Interviewer: The target is Beta-lactamase hcpC, from Neisseriaceae.

Its sequence is: MTEQTEQDLGLIAYQQGDYETAFAEWHKLALNDNPQACHNIAMLYEMGQGVEQDLELAKHWCEQAIKLGLVEAQHHLGYLLLESDPIAALECWQKAAEAGLAQAQYDLGGQYAAGDIIPQDNDTAADWYEEAAMQGHTEAQFHLGVLYANAEQYANARHWWLQAAEQGHELAQFNLQRMKEMGL

The starting minibinder is: MTPEEVKKVVTKFVKKLLNLAMEFSPKLTYDFHVSKYRDMLTIIVAIRNKKTGKEVKLKFRKNVADLTPEDLEEKLDEFLEELREAAEELAKQ

Predicted structure:
Amino acid sequence: MTEQTEQDLGLIAYQQGDYETAFAEWHKLALNDNPQACHNIAMLYEMGQGVEQDLELAKHWCEQAIKLGLVEAQHHLGYLLLESDPIAALECWQKAAEAGLAQAQYDLGGQYAAGDIIPQDNDTAADWYEEAAMQGHTEAQFHLGVLYANAEQYANARHWWLQAAEQGHELAQFNLQRMKEMGL
Amino acid sequence: MTPEEVKKVVTKFVKKLLNLAMEFSPKLTYDFHVSKYRDMLTIIVAIRNKKTGKEVKLKFRKNVADLTPEDLEEKLDEFLEELREAAEELAKQ
Repeated sequence: MTEQTEQDLGLIAYQQGDYETAFAEWHKLALNDNPQACHNIAMLYEMGQGVEQDLELAKHWCEQAIKLGLVEAQHHLGYLLLESDPIAALECWQKAAEAGLAQAQYDLGGQYAAGDIIPQDNDTAADWYEEAAMQGHTEAQFHLGVLYANAEQYANARHWWLQAAEQGHELAQFNLQRMKEMGL
Repeated sequence: MTPEEVKKVVTKFVKKLLNLAMEFSPKLTYDFHVSKYRDMLTIIVAIRNKKTGKEVKLKFRKNVADLTPEDLEEKLDEFLEELREAAEELAKQ
């Protein structure tokens, strides 16, 4: 039984396209306070896979996963709320970013950089992008470089673009070449 | 669309955006963010006139699950034209 319960039968079924079985297996685990299973159930409701699509149930199961300590579900809940309650979405991403999730730090930095939901604040954007960039988040490294270049801080832009380029980031390579051509 | 297909099309778009930004440099600045969660692609671009402080923000948000790469590229090219028009108007300040 212990070996059987460590195998993710829901994932196996999901990868085979058997979404009804994936739901049944994950639901058993979710009833036993498995946070990843709660989050997987949320995904099934979000996508309408094996169950009728229901965004309210998706949010509910994300909230259960969060109560059980899954930081990724906190970030996911932010995306589920983004259109209906953008302020609550930001609060979700803030919590996930403070918990150290690089993807949430990147997303939160992006909101401050673009000023979509909240007024633009490039200093706050740079701080969050840097947290993600220091964890190796490649898109954050690239966008932090863009922020520095827009502020004409080219040495800092080059520093972060070089790190993104070392990870194979095509656009960072593109920008480094453009800087060289411009004598910067 | 597969994640690889989306990445390729988005990278092509961002190169075009960066080239557009250079056309208006140093008069306008461009801040942008690209994200994709599941099949929902979001691109937010803020264009600011450095001298006047005036700003225009445009957002592209689309479910890409049932699009072909050509469909997405066409939609992003339309978005790029909207950005160009906004940049031209903002630069007149």

Designer: Every structure and binding outcome here is predicted in silico, not measured.

Interviewer: What happens when the binder's Lys57 is swapped to Arg?

Designer: The variant ranks about the same. On the third strand, Lys57 hydrogen-bonds to the backbone of the target's Gly115. Arg bonds to the neighbouring Ala114 backbone and rests against Gly115, apparently an even trade. The starting design remains our template, the running best on which each variant is built.

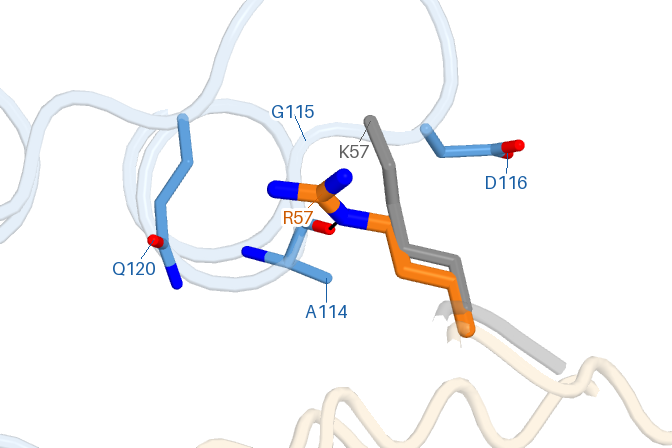
Binder Lys57 to Arg, with the old side chain in gray, the new in orange, and the target's Ala114, Gly115, Asp116 and Gln120 in blue. Here and below, any dashes link polar atoms that lie close in one sampled model; only those that persist from model to model count as bonds in the text.

Interviewer: And Phe32 to His, on the binder's first strand?

Designer: Predicted affinity is far lower. Phe32 lies against the target's Phe142 and His143, and its backbone hydrogen-bonds to His143. The variant cannot be placed reliably on the target, so its contacts are unknown. A smaller, more polar ring probably suits this aromatic patch poorly.

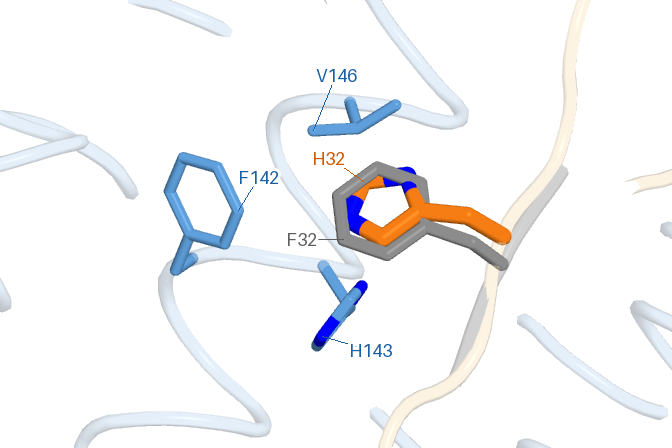
Binder Phe32 to His, with the target's Phe142, His143 and Val146.

Interviewer: What about Thr11 to Leu together with Phe32 to Gln?

Designer: That pair ranks far worse. In the template, Thr11 on the binder's first helix touches the target's Leu171, but the variant has no dependable bound arrangement to compare. Losing the Phe32 ring is a plausible cause, given the His result, though the two swaps are not separated here.

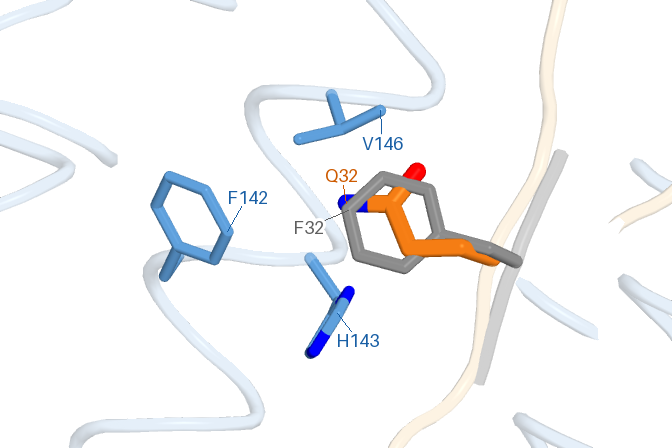
Binder Phe32 to Gln, with the target's Phe142, His143 and Val146.

Interviewer: How does Lys15 to Phe, on the binder's first helix, fare?

Designer: It is predicted to impair binding. Lys15 lies along the target's Glu170 and Leu171, forming a salt bridge with Glu170. Phe touches both and reaches the target's Phe174, but cannot pair with a charge. The binder's Asn19 also loses its hydrogen bond to the target's Arg178. The added nonpolar contact seems not to repay the polar losses.

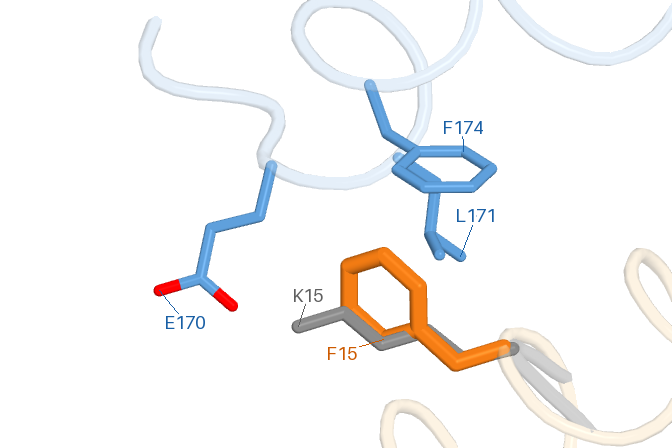
Binder Lys15 to Phe, with the target's Glu170, Leu171 and Phe174.

Interviewer: A turn along that helix, what does Asn19 to Glu do?

Designer: Predicted affinity is essentially unchanged. The hydrogen bond to the target's Arg178 goes, and Glu only grazes that residue and Phe174, forming no salt bridge despite its charge. The binder's Lys15 also loses its packing against the target's Glu170. The Asn19 bond therefore looks dispensable.

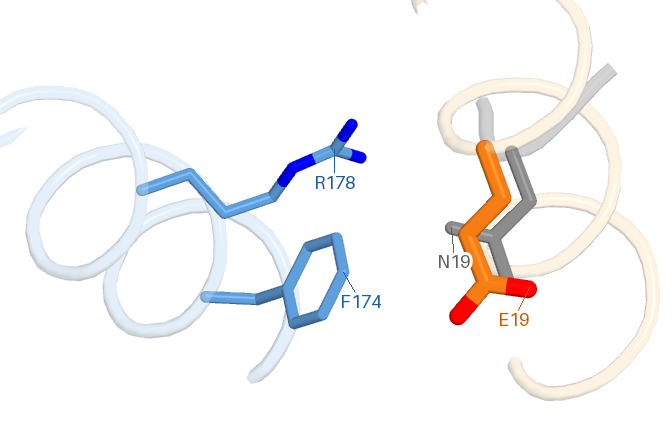
Binder Asn19 to Glu, with the target's Phe174 and Arg178.

Interviewer: And Lys59 to Leu, on the binder's third strand?

Designer: It ranks about level with the template. Lys59 forms a salt bridge with the target's Asp116, whereas Leu makes no lasting contact, and the binder's Met22 slips off the target's Arg178. Salt bridges can be worth little when water competes for the charges, which may apply here.

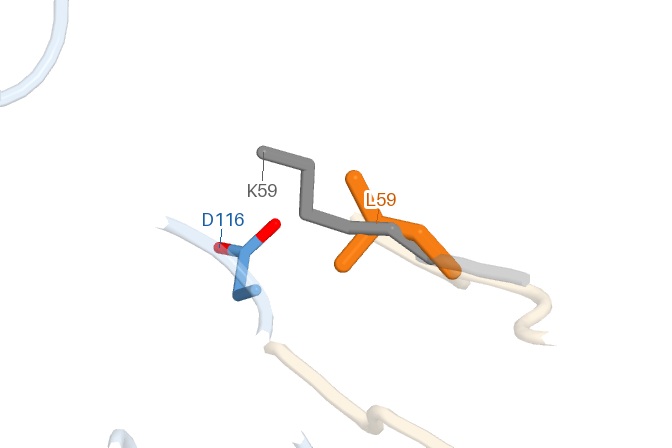
Binder Lys59 to Leu, with the target's Asp116.

Interviewer: What comes of combining Lys15 to Val with Phe32 to Ala?

Designer: The variant underperforms severely in silico. No trustworthy complex emerges, but Val cannot make Lys15's salt bridge, and Ala's methyl group cannot cover the target's Phe142 and His143 as a ring does. Either loss could contribute, although every variant lacking Phe32 so far shows a similarly large drop.

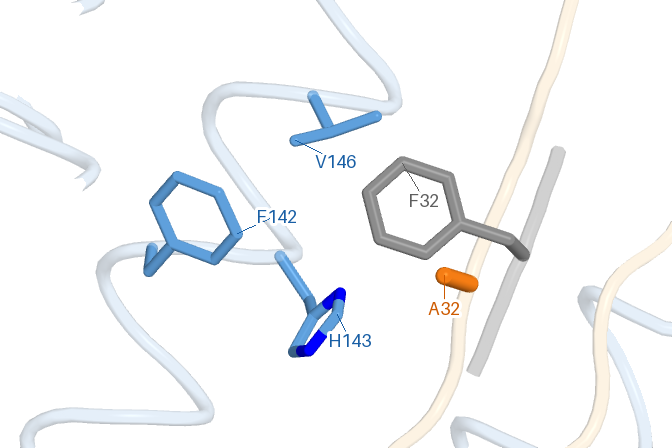
Binder Phe32 to Ala, with the target's Phe142, His143 and Val146.

Interviewer: What about the binder's Lys15 to Leu, alone?

Designer: It ranks worse. Leu touches the target's Leu171 and Phe174 but gives up Glu170 entirely. Both Leu and Phe thus gain Phe174 while losing the salt bridge, which suggests that this charge pair matters more than extra hydrophobic surface.

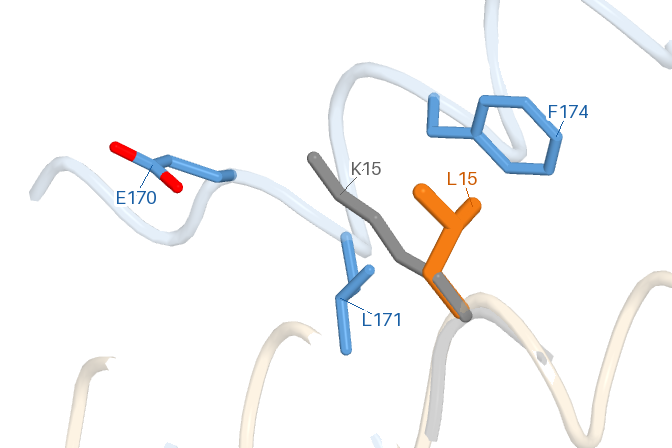
Binder Lys15 to Leu, with the target's Glu170, Leu171 and Phe174.

Interviewer: Back on the binder's first strand, how does Val34 to Phe do?

Designer: The swap is predicted to diminish binding. Val34's backbone hydrogen-bonds to the target's Tyr106. Phe keeps that bond and adds contact with the target's Glu139 and His143, so the contacts alone do not explain the drop. A bulky ring may be awkward beside those polar groups.

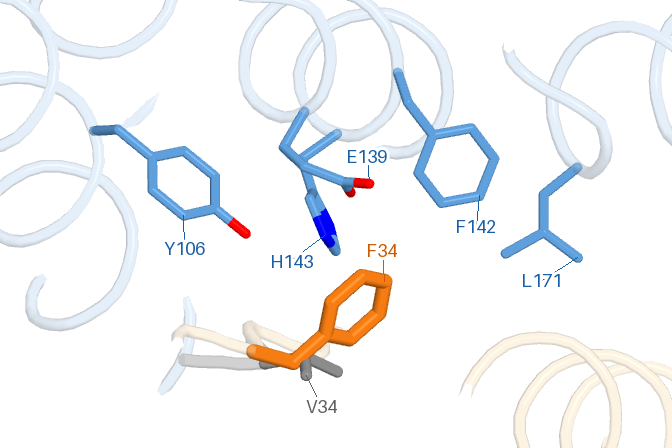
Binder Val34 to Phe, with the target's Tyr106, Glu139, Phe142, His143 and Leu171.

Interviewer: And Lys62 to Arg?

Designer: The ranking hardly moves. This position on the binder's third strand has no persistent contact with the target in either form, and the charge is conserved. The template is still the starting design.

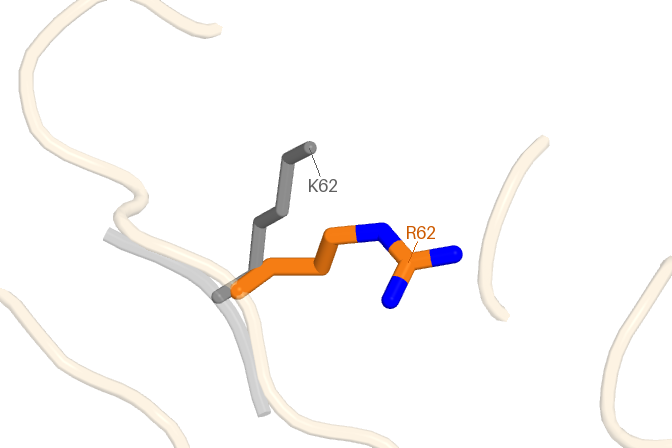
Binder Lys62 to Arg, with no target residue near enough to draw.

Interviewer: What does Tyr30 to Phe do, on the binder's first strand?

Designer: It ranks far better and becomes the template. Both residues hydrogen-bond through the backbone to the target's Asn150, so the contact changes lie elsewhere. The binder's Val14 now meets the target's Phe142, and its Leu18 backbone bonds to the target's Arg178, while its Lys15 loses packing against the target's Glu170. Removing the hydroxyl may let the first helix settle differently, though that is an inference.

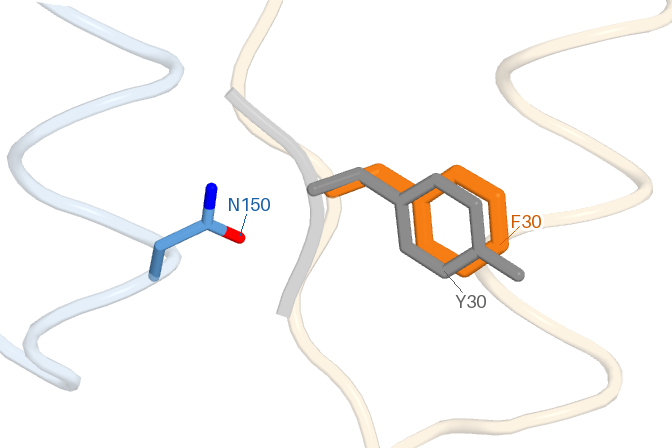
Binder Tyr30 to Phe, with the target's Asn150.

Interviewer: From that template, what about Phe30 to Lys with Asp31 to Glu?

Designer: Predicted affinity is much lower. Lys keeps the backbone bond to the target's Asn150. But where Asp31 hydrogen-bonds to the target's Gln120, Asn122 and Asn150, the longer Glu retains only Asn122. The binder's Val14, Asn19 and Met22 also lose their respective contacts with the target's Phe142, Arg178 and Met182. The lost ring, the disturbed polar network or both could be responsible.

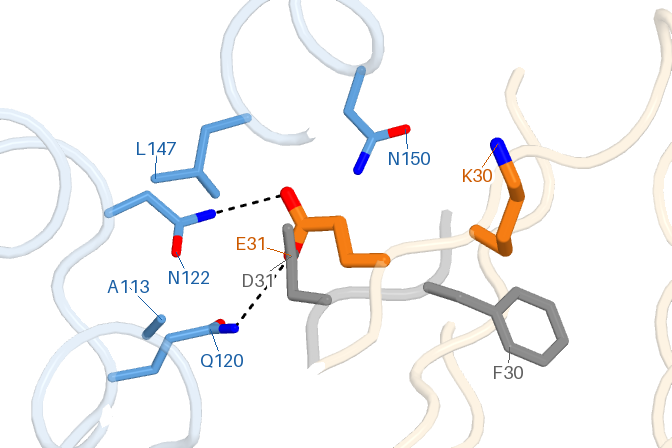
Binder Phe30 to Lys and Asp31 to Glu, with the target's Ala113, Gln120, Asn122, Leu147 and Asn150.

Interviewer: How does Glu55 to Ile, on the binder's third strand, compare?

Designer: It outperforms the template in silico and is carried forward alongside Phe30. Glu55 only brushes the target's Gln120, while Ile sits against it. The binder's Tyr37 also gains packing against the target's Glu46. A branched nonpolar side chain suits a strand and probably offers Gln120 a better surface to rest on.

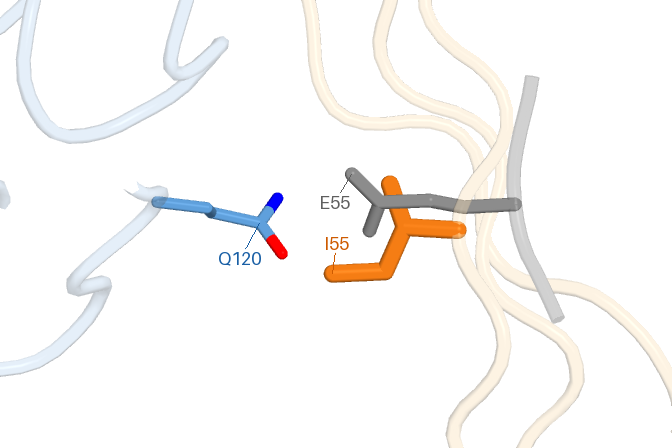
Binder Glu55 to Ile, with the target's Gln120.

Interviewer: And Met22 to Gln, on the binder's first helix?

Designer: Predicted binding is about the same, so Met stays. Met22 leans on the target's Arg178 and Met182, and the similarly sized Gln keeps only Met182. The contact with Arg178 seems to add little at this position.

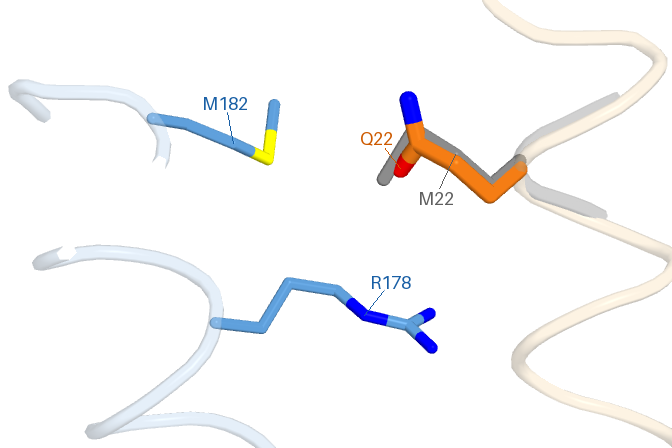
Binder Met22 to Gln, with the target's Arg178 and Met182.

Interviewer: What happens with the binder's Val34 to Ser?

Designer: This variant ranks worse. The backbone bond to the target's Tyr106 fades to a glancing contact. Nearby, the binder's Phe32 and His33 lose packing against the target's Val146 and Tyr129, respectively, although its Thr11 and Lys15 gain contact with the target's Glu170. Since Phe also underperforms here, compact, beta-branched Val may be what holds this stretch of strand in shape.

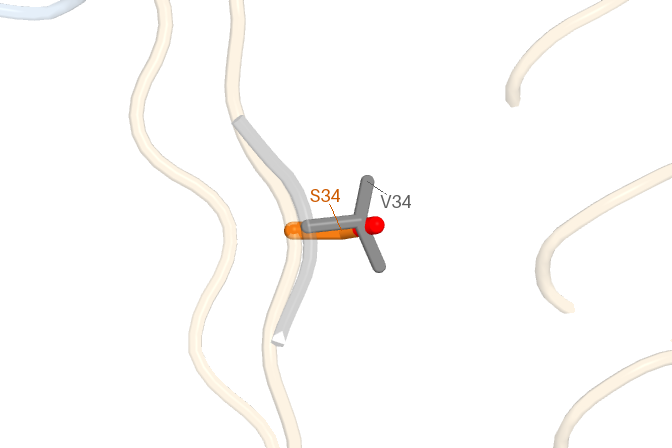
Binder Val34 to Ser, with no target residue near enough to draw.

Interviewer: What about Tyr37 to Trp on the binder's first strand, with Ile44 to Leu on its second?

Designer: Together they are predicted to improve binding, and both join the template. Tyr37 hydrogen-bonds to the target's Glu46 and His76 and lies against both, as well as Tyr79. Trp keeps the Glu46 bond and the packing with His76 and Tyr79, but loses the rest. Leu44 touches the target's Ala114 just as Ile does. The broader ring may fit better, but the contacts show no clear gain, and neither swap can be credited alone.

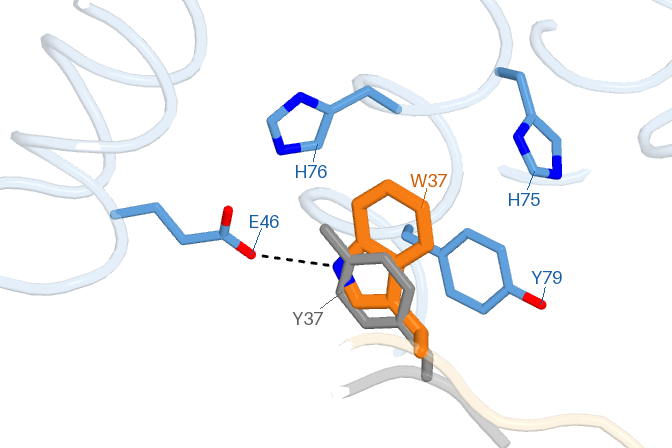
Binder Tyr37 to Trp, with the target's Glu46, His75, His76 and Tyr79.

Interviewer: Which design ranks best overall?

Designer: The one carrying Tyr30 to Phe, Tyr37 to Trp, Ile44 to Leu and Glu55 to Ile. It ranks far better than the start, and its interface is predicted with confidence.

Its sequence is: MTPEEVKKVVTKFVKKLLNLAMEFSPKLTFDFHVSKWRDMLTILVAIRNKKTGKIVKLKFRKNVADLTPEDLEEKLDEFLEELREAAEELAKQ

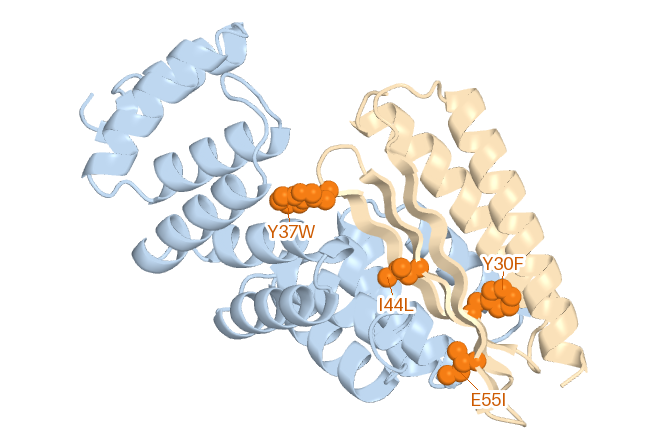
The whole final complex, with the target in pale blue, the binder in pale orange and the side chains that differ from the start as orange spheres.

Interviewer: So what does this target want from a binder?

Designer: The predictions favor an interface centred on the binder's first strand. That means Phe at 32 against the target's Phe142, His143 and Val146, Phe over Tyr at 30, and compact Val at 34. The binder's Asp31 and His33 supply hydrogen bonds, though neither is varied alone.

Around that strand, they favor positively charged Lys at 15 for the target's Glu170, nonpolar Ile at 55 beside the target's Gln120, and Trp at 37 paired with Leu at 44. Binder positions 19, 22, 57, 59 and 62 each tolerate the swap tried.

They argue against small or polar replacements for the binder's Phe32, hydrophobic replacements for Lys15, a bulky ring or Ser at 34, and Lys at 30 combined with Glu at 31.